The target is an electron transfer protein from Synechococcus elongatus, and its partner here is a 65-residue helical minibinder.

Target sequence: MDFPRLMDRMLGHVTRTLGEPVIYKRGEATYTLPGVFQSKHAMIDPDTGMGVQSNQPICGIRLSDLPVTPKVGDRLIVRGVNYRIAETQEDGNVGVLLVLQNA

Starting binder: DILLKKLKKELKKEKNPKKAEKIAFKYAIKRFKKIGIKEVIVKYAKKIFKLLRKDIKELVEMFSN

Predicted complex (target, then binder):
């Protein structure tokens, strides 16, 4: 087994065990996959270097669980709430962080 | 990838299997931090270590001499 496939398998185990079902939507297409959702998270303010808590929800997913590449403007339904994807942050072609906003 | 280069160097030097597994697990946690799941993994660290134990051993074997 090569390194990328091992990382993908590890993320698969983590998302299936610690995640919850989320629904990814682009137009009429919908896909259900595990996601690790957090309604609040800590981040560093790039202007001050100080820690802050963001109220933007985030959701980490495995890219192998989707047949499409996530993009800004797609929708994610989590716990019945329809979020808009405001930003994506990929990690080595294995996972992606979805930064979410209401609306 | 700086994180992966560091992992490779550390695993080539480490002769103790238990210490090597800790190094590999720490790398996995740091890697998954980038997609926002570090806090959840840290909260369930014992469960995740058990879940990933075979994967961690494979990662160690991949880069050990």
């Amino acid at each position: 087994m090569d390194f990328p496939r091992l990382m993908d398998r590890m993320l698969g185990h983590v998302t299936r065990t610690l995640g919850e079902p989320v629904i990814y939507k682009r137009g009429e297409a919908t896909y259900t996959l595990p996601g690790v959702f957090q309604s609040k998270h800590a981040m560093i303010d790039p202007d001050t270097g100080m820690g802050v808590q963001s109220n933007q929800p985030i959701c980490g997913i495995r890219l192998s669980d989707l047949p499409v590449t996530p993009k800004v403007g797609d929708r994610l339904i989590v716990r019945g709430v329809n979020y808009r994807i405001a930003e994506t942050q990929e990690d080595g072609n294995v996972g992606v962080l979805l930064v979410l906003q209401n609306a | 990838d700086i994180l992966l280069k560091k992992l490779k160097k550390e695993l080539k030097k480490e002769k103790n299997p238990k210490k090597a597994e800790k190094i590999a697990f720490k790398y996995a946690i740091k890697r998954f931090k980038k997609i926002g799941i570090k806090e959840v993994i840290v909260k369930y660290a014992k469960k995740i270590f058990k879940l990933l134990r075979k994967d961690i051993k494979e990662l160690v074997e991949m880069f050990s001499n």

The site combines a helical stretch of the target, from F3 to L18, with strand residues such as V36, Q38 and L97 and a loop carrying D91. All structures and binding outcomes here are computational estimates, and none has been measured.

What happens with E58D, in the binder's third helix? The mutation is predicted to be neutral. Aspartate is one carbon shorter than glutamate, yet it still touches target L6 and forms a salt bridge with target R9. The starting design remains the parent sequence.

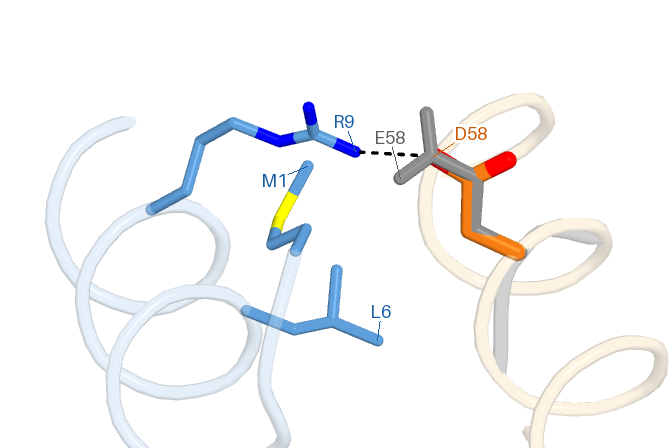
E58D near target L6 and R9, with the old side chain in gray, the new one in orange and target residues in blue. These views use one predicted model apiece and draw its polar contacts as dashes; the description keeps to bonds found in a majority of the models.

And F63Y, near the end of that helix? It ranks about level with the parent sequence and is set aside. Either ring lies against target F3, and although a few other contacts shift, the added hydroxyl brings no evident benefit.

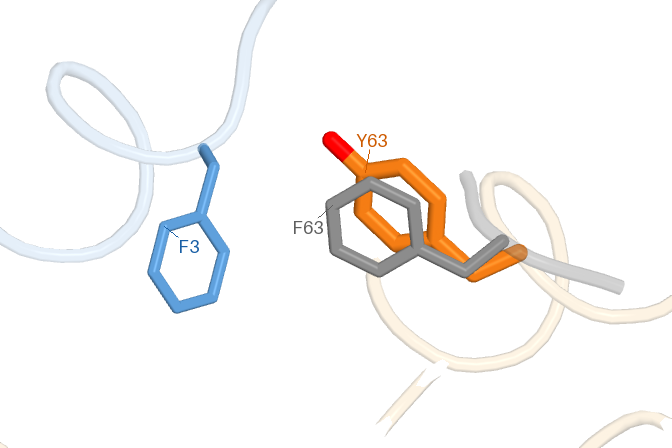
F63Y beside target F3.

What does the third-helix pair L52A/L59V do? The modelled interaction gets much weaker. Binder L52 nestles among target M10, H13 and V14, whereas alanine only grazes the first two. Valine at 59 keeps target L6 but loses F3. Both mutations remove hydrophobic bulk, a plausible cause, though their shares cannot be separated.

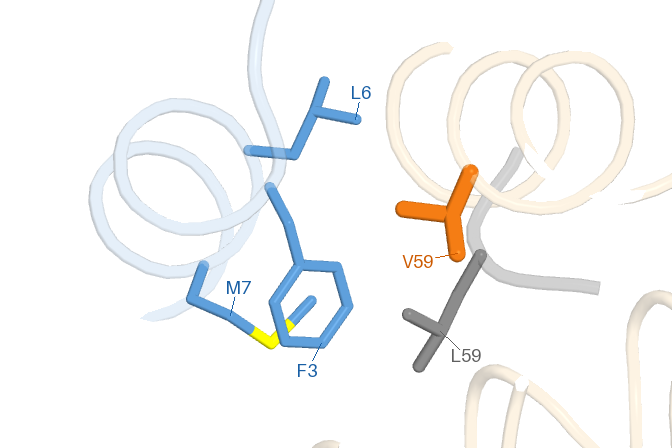
L59V with target F3, L6 and M7.

How does I35K/K47S/L52I fare? It ranks far lower, and no reliable binding arrangement emerges. In the parent sequence, I35 of the second helix contacts target L11, G95, V96 and L97, a nonpolar patch that would probably suit a charged lysine poorly. But the step also changes L52 and K47, which brushes target T17, so the cause stays uncertain.

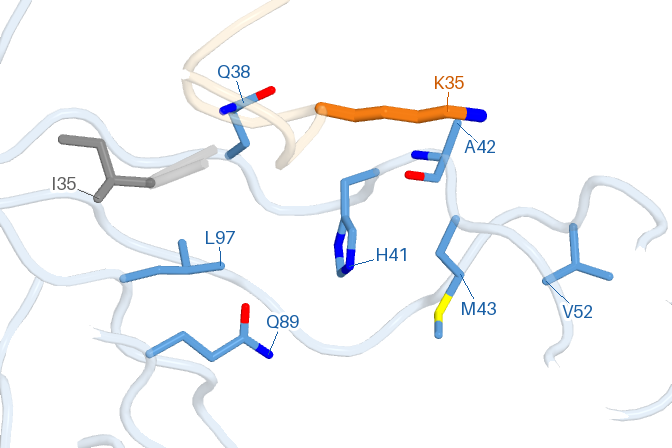
I35K laid onto the earlier design's pose, with target residues including Q38, Q89 and L97.

What about Y27P/F32L, both in the second helix? This is predicted to be strongly deleterious, and the binder cannot be placed with confidence. Binder Y27 normally covers target F3 and M7, while F32 meets target M10 and L11. Two aromatic rings disappear, and proline, lacking a backbone NH, may also disrupt the helix.

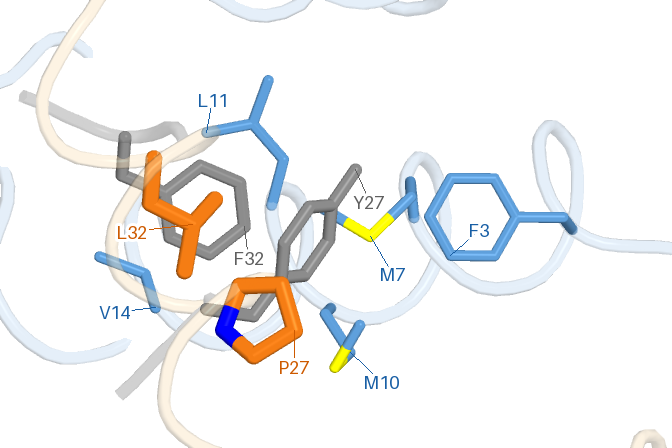
Y27P and F32L with target F3, M7, M10, L11 and V14.

Where does Y27R/K34M/L52F land? Far below the parent sequence. Arginine at 27 finds no lasting partner in place of target F3 and M7. Methionine at 34, in the second helix, lacks lysine's charge and scarcely reaches target D91. Phenylalanine at 52 keeps target M10 and V14 but loses H13. Any of these losses could contribute.

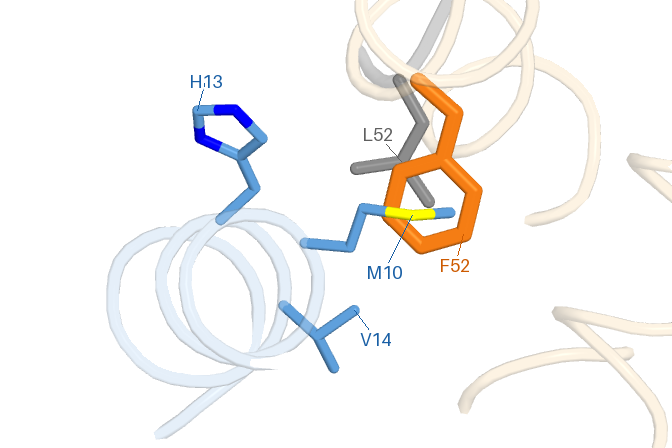
L52F with target M10, H13 and V14.

What comes of F32H/L51V/I56K? The modelled interaction is again much weaker, with no trustworthy pose. Histidine puts a polar ring where the binder meets target M10 and L11. In the third helix, valine shortens a side chain resting on target H13 and T17, and lysine adds charge at a position skimming target M10. Poorer hydrophobic packing is a reasonable guess.

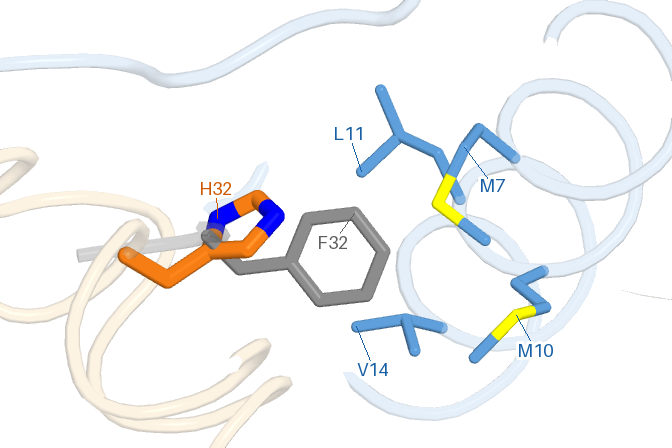
F32H laid onto the earlier design's pose, with target M7, M10, L11 and V14.

What is the effect of R31Q, in the second helix? The ranking hardly moves, so the parent sequence stays. Glutamine preserves the contact with target M7 but gives up arginine's salt bridge to target D91, suggesting that this charge pair is dispensable here.

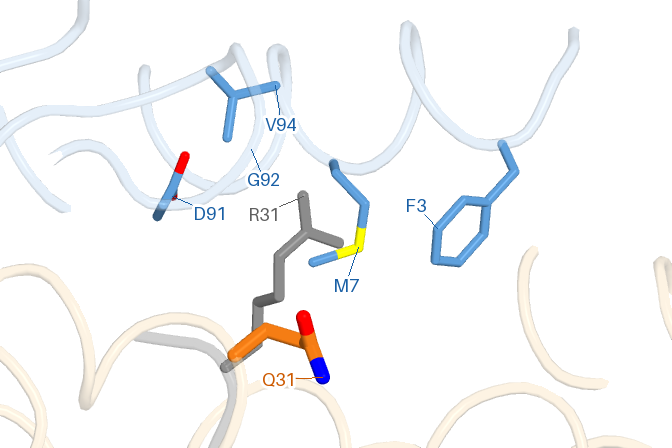
R31Q with target F3, M7 and D91.

How about I37M, at the start of the third helix? It is predicted to be beneficial and becomes the parent sequence. Isoleucine touches only target V36, while the longer, more flexible methionine also reaches target L11 and G60. Binder F32 picks up target V14 as well. Fuller filling of the space between the target's helix and strands probably explains the gain.

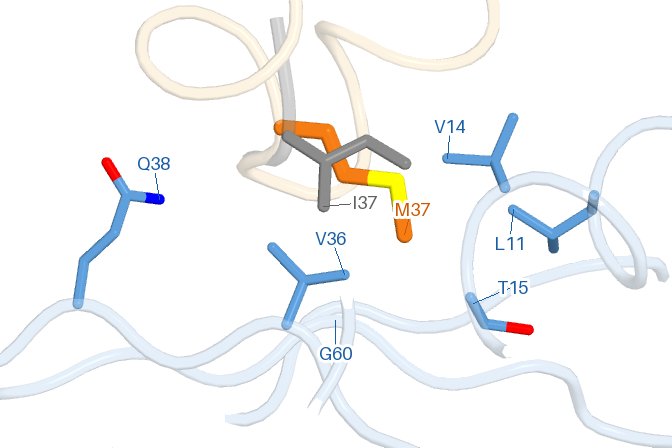
I37M with target L11, V14, V36 and G60.

What follows from K34R/K38S/K47L? The modelled interaction gets stronger, and all three mutations are carried forward. Binder K34 merely touches target D91, whereas arginine's broad guanidinium group adds a salt bridge. In the third helix, position 38 has no persistent target contact either way, and L47 touches target L18 more lightly than lysine does. Binder M37 loses target G60. The new bridge is an appealing explanation, but this step does not isolate it.

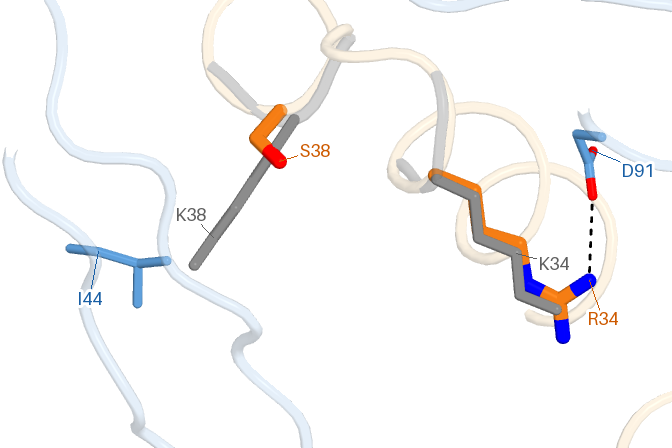
K34R and K38S with target I44 and D91.

What do we get from V40I/I41V, early in the third helix? The pair ranks higher and joins the parent sequence. Position 40 contacts target L18 and V36 both before and after, while 41 makes no consistent contact in either design. Isoleucine's extra carbon may fit more snugly, but the contacts do not explain the result.

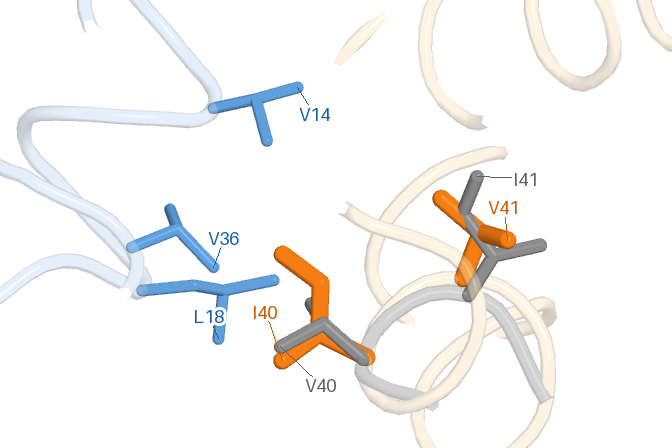
V40I and I41V with target V14, L18 and V36.

How does L4V/R31F compare? It is predicted to be deleterious. Position 4, in the first helix, still touches target F3. Phenylalanine at 31 meets target F3 and M7 but abandons D91, and binder Y27 loses both F3 and M7. Since R31Q gives up the salt bridge without a predicted cost, the ring displacing Y27 is a likelier explanation, though L4V may contribute.

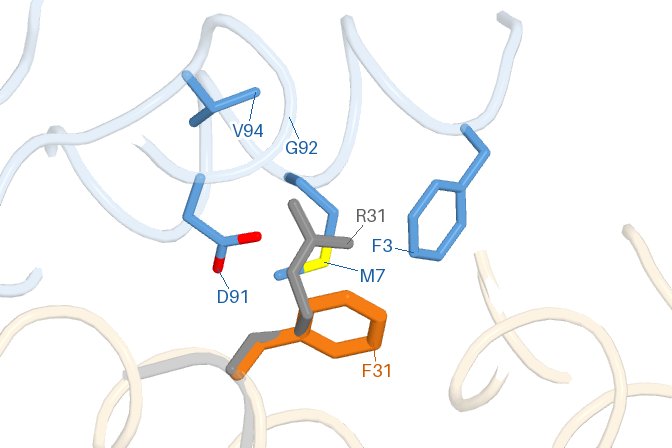
R31F with target F3, M7 and D91.

What does D55Y do in the third helix? The modelled interaction is essentially unchanged, and the mutation is not kept. Aspartate touches target L6 and M10 and pairs with R9. Tyrosine spreads across all three and hydrogen-bonds to target H13, but both binder salt bridges to R9, from 55 and 58, vanish. Added surface may roughly offset the lost charge pairing.

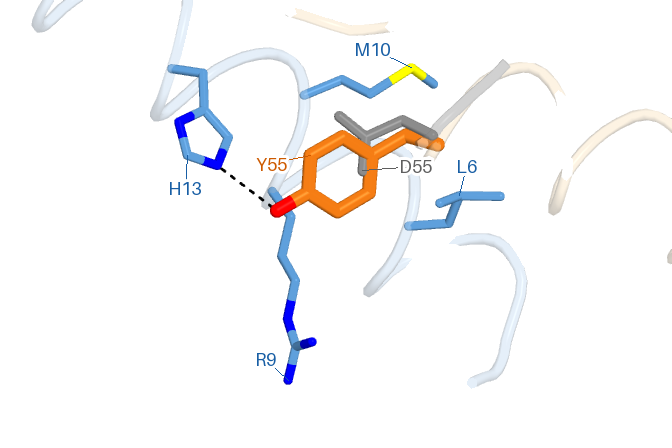
D55Y with target L6, R9, M10 and H13.

And I40F/L51F/E58W, all along the third helix? This variant ranks far lower. The phenylalanines keep the same target partners, L18 and V36 for position 40, H13 and T17 for 51. Tryptophan touches target M1 and L6 but cannot form the bridge to R9. Binder E39 loses its backbone hydrogen bond to target Q38, binder G36 gains one, and L52 loses target V14, hinting that the bulky rings shift the helix.

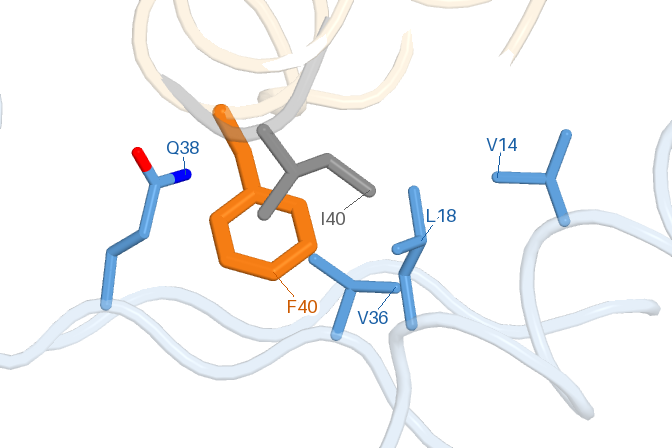
I40F with target V14, L18, V36 and Q38.

What happens with L51D alone? The modelled interaction gets much weaker. Leucine lies against target H13 and T17, while aspartate offers only a hydrogen bond to T17, and the backbone bond to target Q38 again passes from binder E39 to G36. One new hydrogen bond apparently cannot repay the lost packing and the likely cost of partly burying a charge.

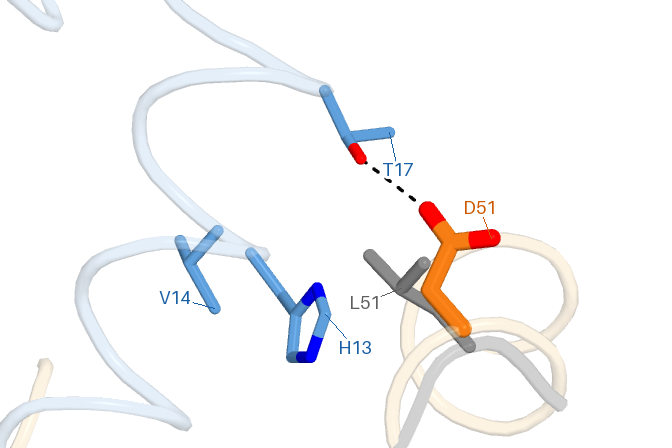
L51D with target H13, V14 and T17.

What is the outcome of A28I/M37W/I40M? It ranks lower than the parent sequence. Isoleucine at 28, in the second helix, contacts target M10 more fully than alanine. Tryptophan at 37 keeps target V36 and trades L11 for V14, T15 and G60, while methionine at 40 adds target V14. However, binder I35 loses target L97, and E39 loses its bond to target Q38. Three larger side chains may crowd their neighbors out of place.

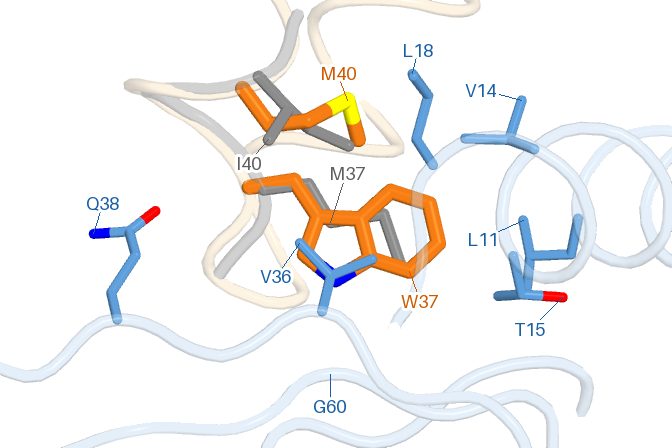
M37W and I40M with target residues including L11, V14, T15, V36 and G60.

The best design overall therefore carries K34R/I37M/K38S/V40I/I41V/K47L. It ranks far higher than the start, and its interface is predicted with confidence.

Final binder: DILLKKLKKELKKEKNPKKAEKIAFKYAIKRFKRIGMSEIVVKYAKLIFKLLRKDIKELVEMFSN

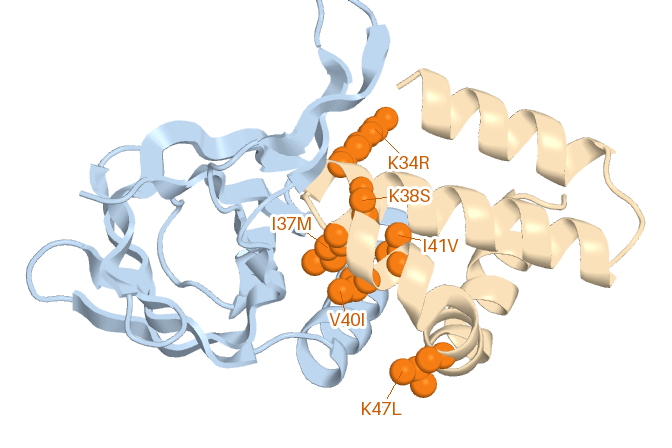
The final complex, with the target in pale blue, the binder in pale orange and side chains that differ from the start as orange spheres.

So what does this target want? The predictions favor a continuous hydrophobic face along its helical stretch: binder Y27 and L59 at target F3, F32 and L52 around target M10 and V14, and L51 against target H13 and T17. Toward the strands, they favor nonpolar side chains of moderate size, with binder I35 reaching target L97, M37 bridging target L11 and V36, and I40 meeting target L18 and V36. Of these positions, only 37 and 51 are tested singly, so the other preferences are less certain.

Around this core, binder R34 opposite target D91 belongs to a favored combination, while the individual substitutions Q31, Y55, D58 and Y63 are tolerated. The predictions argue against charge at 51 and, more tentatively, against charge at 35, proline at 27, shrinking 52 and 59 together, or adding several bulky side chains at once.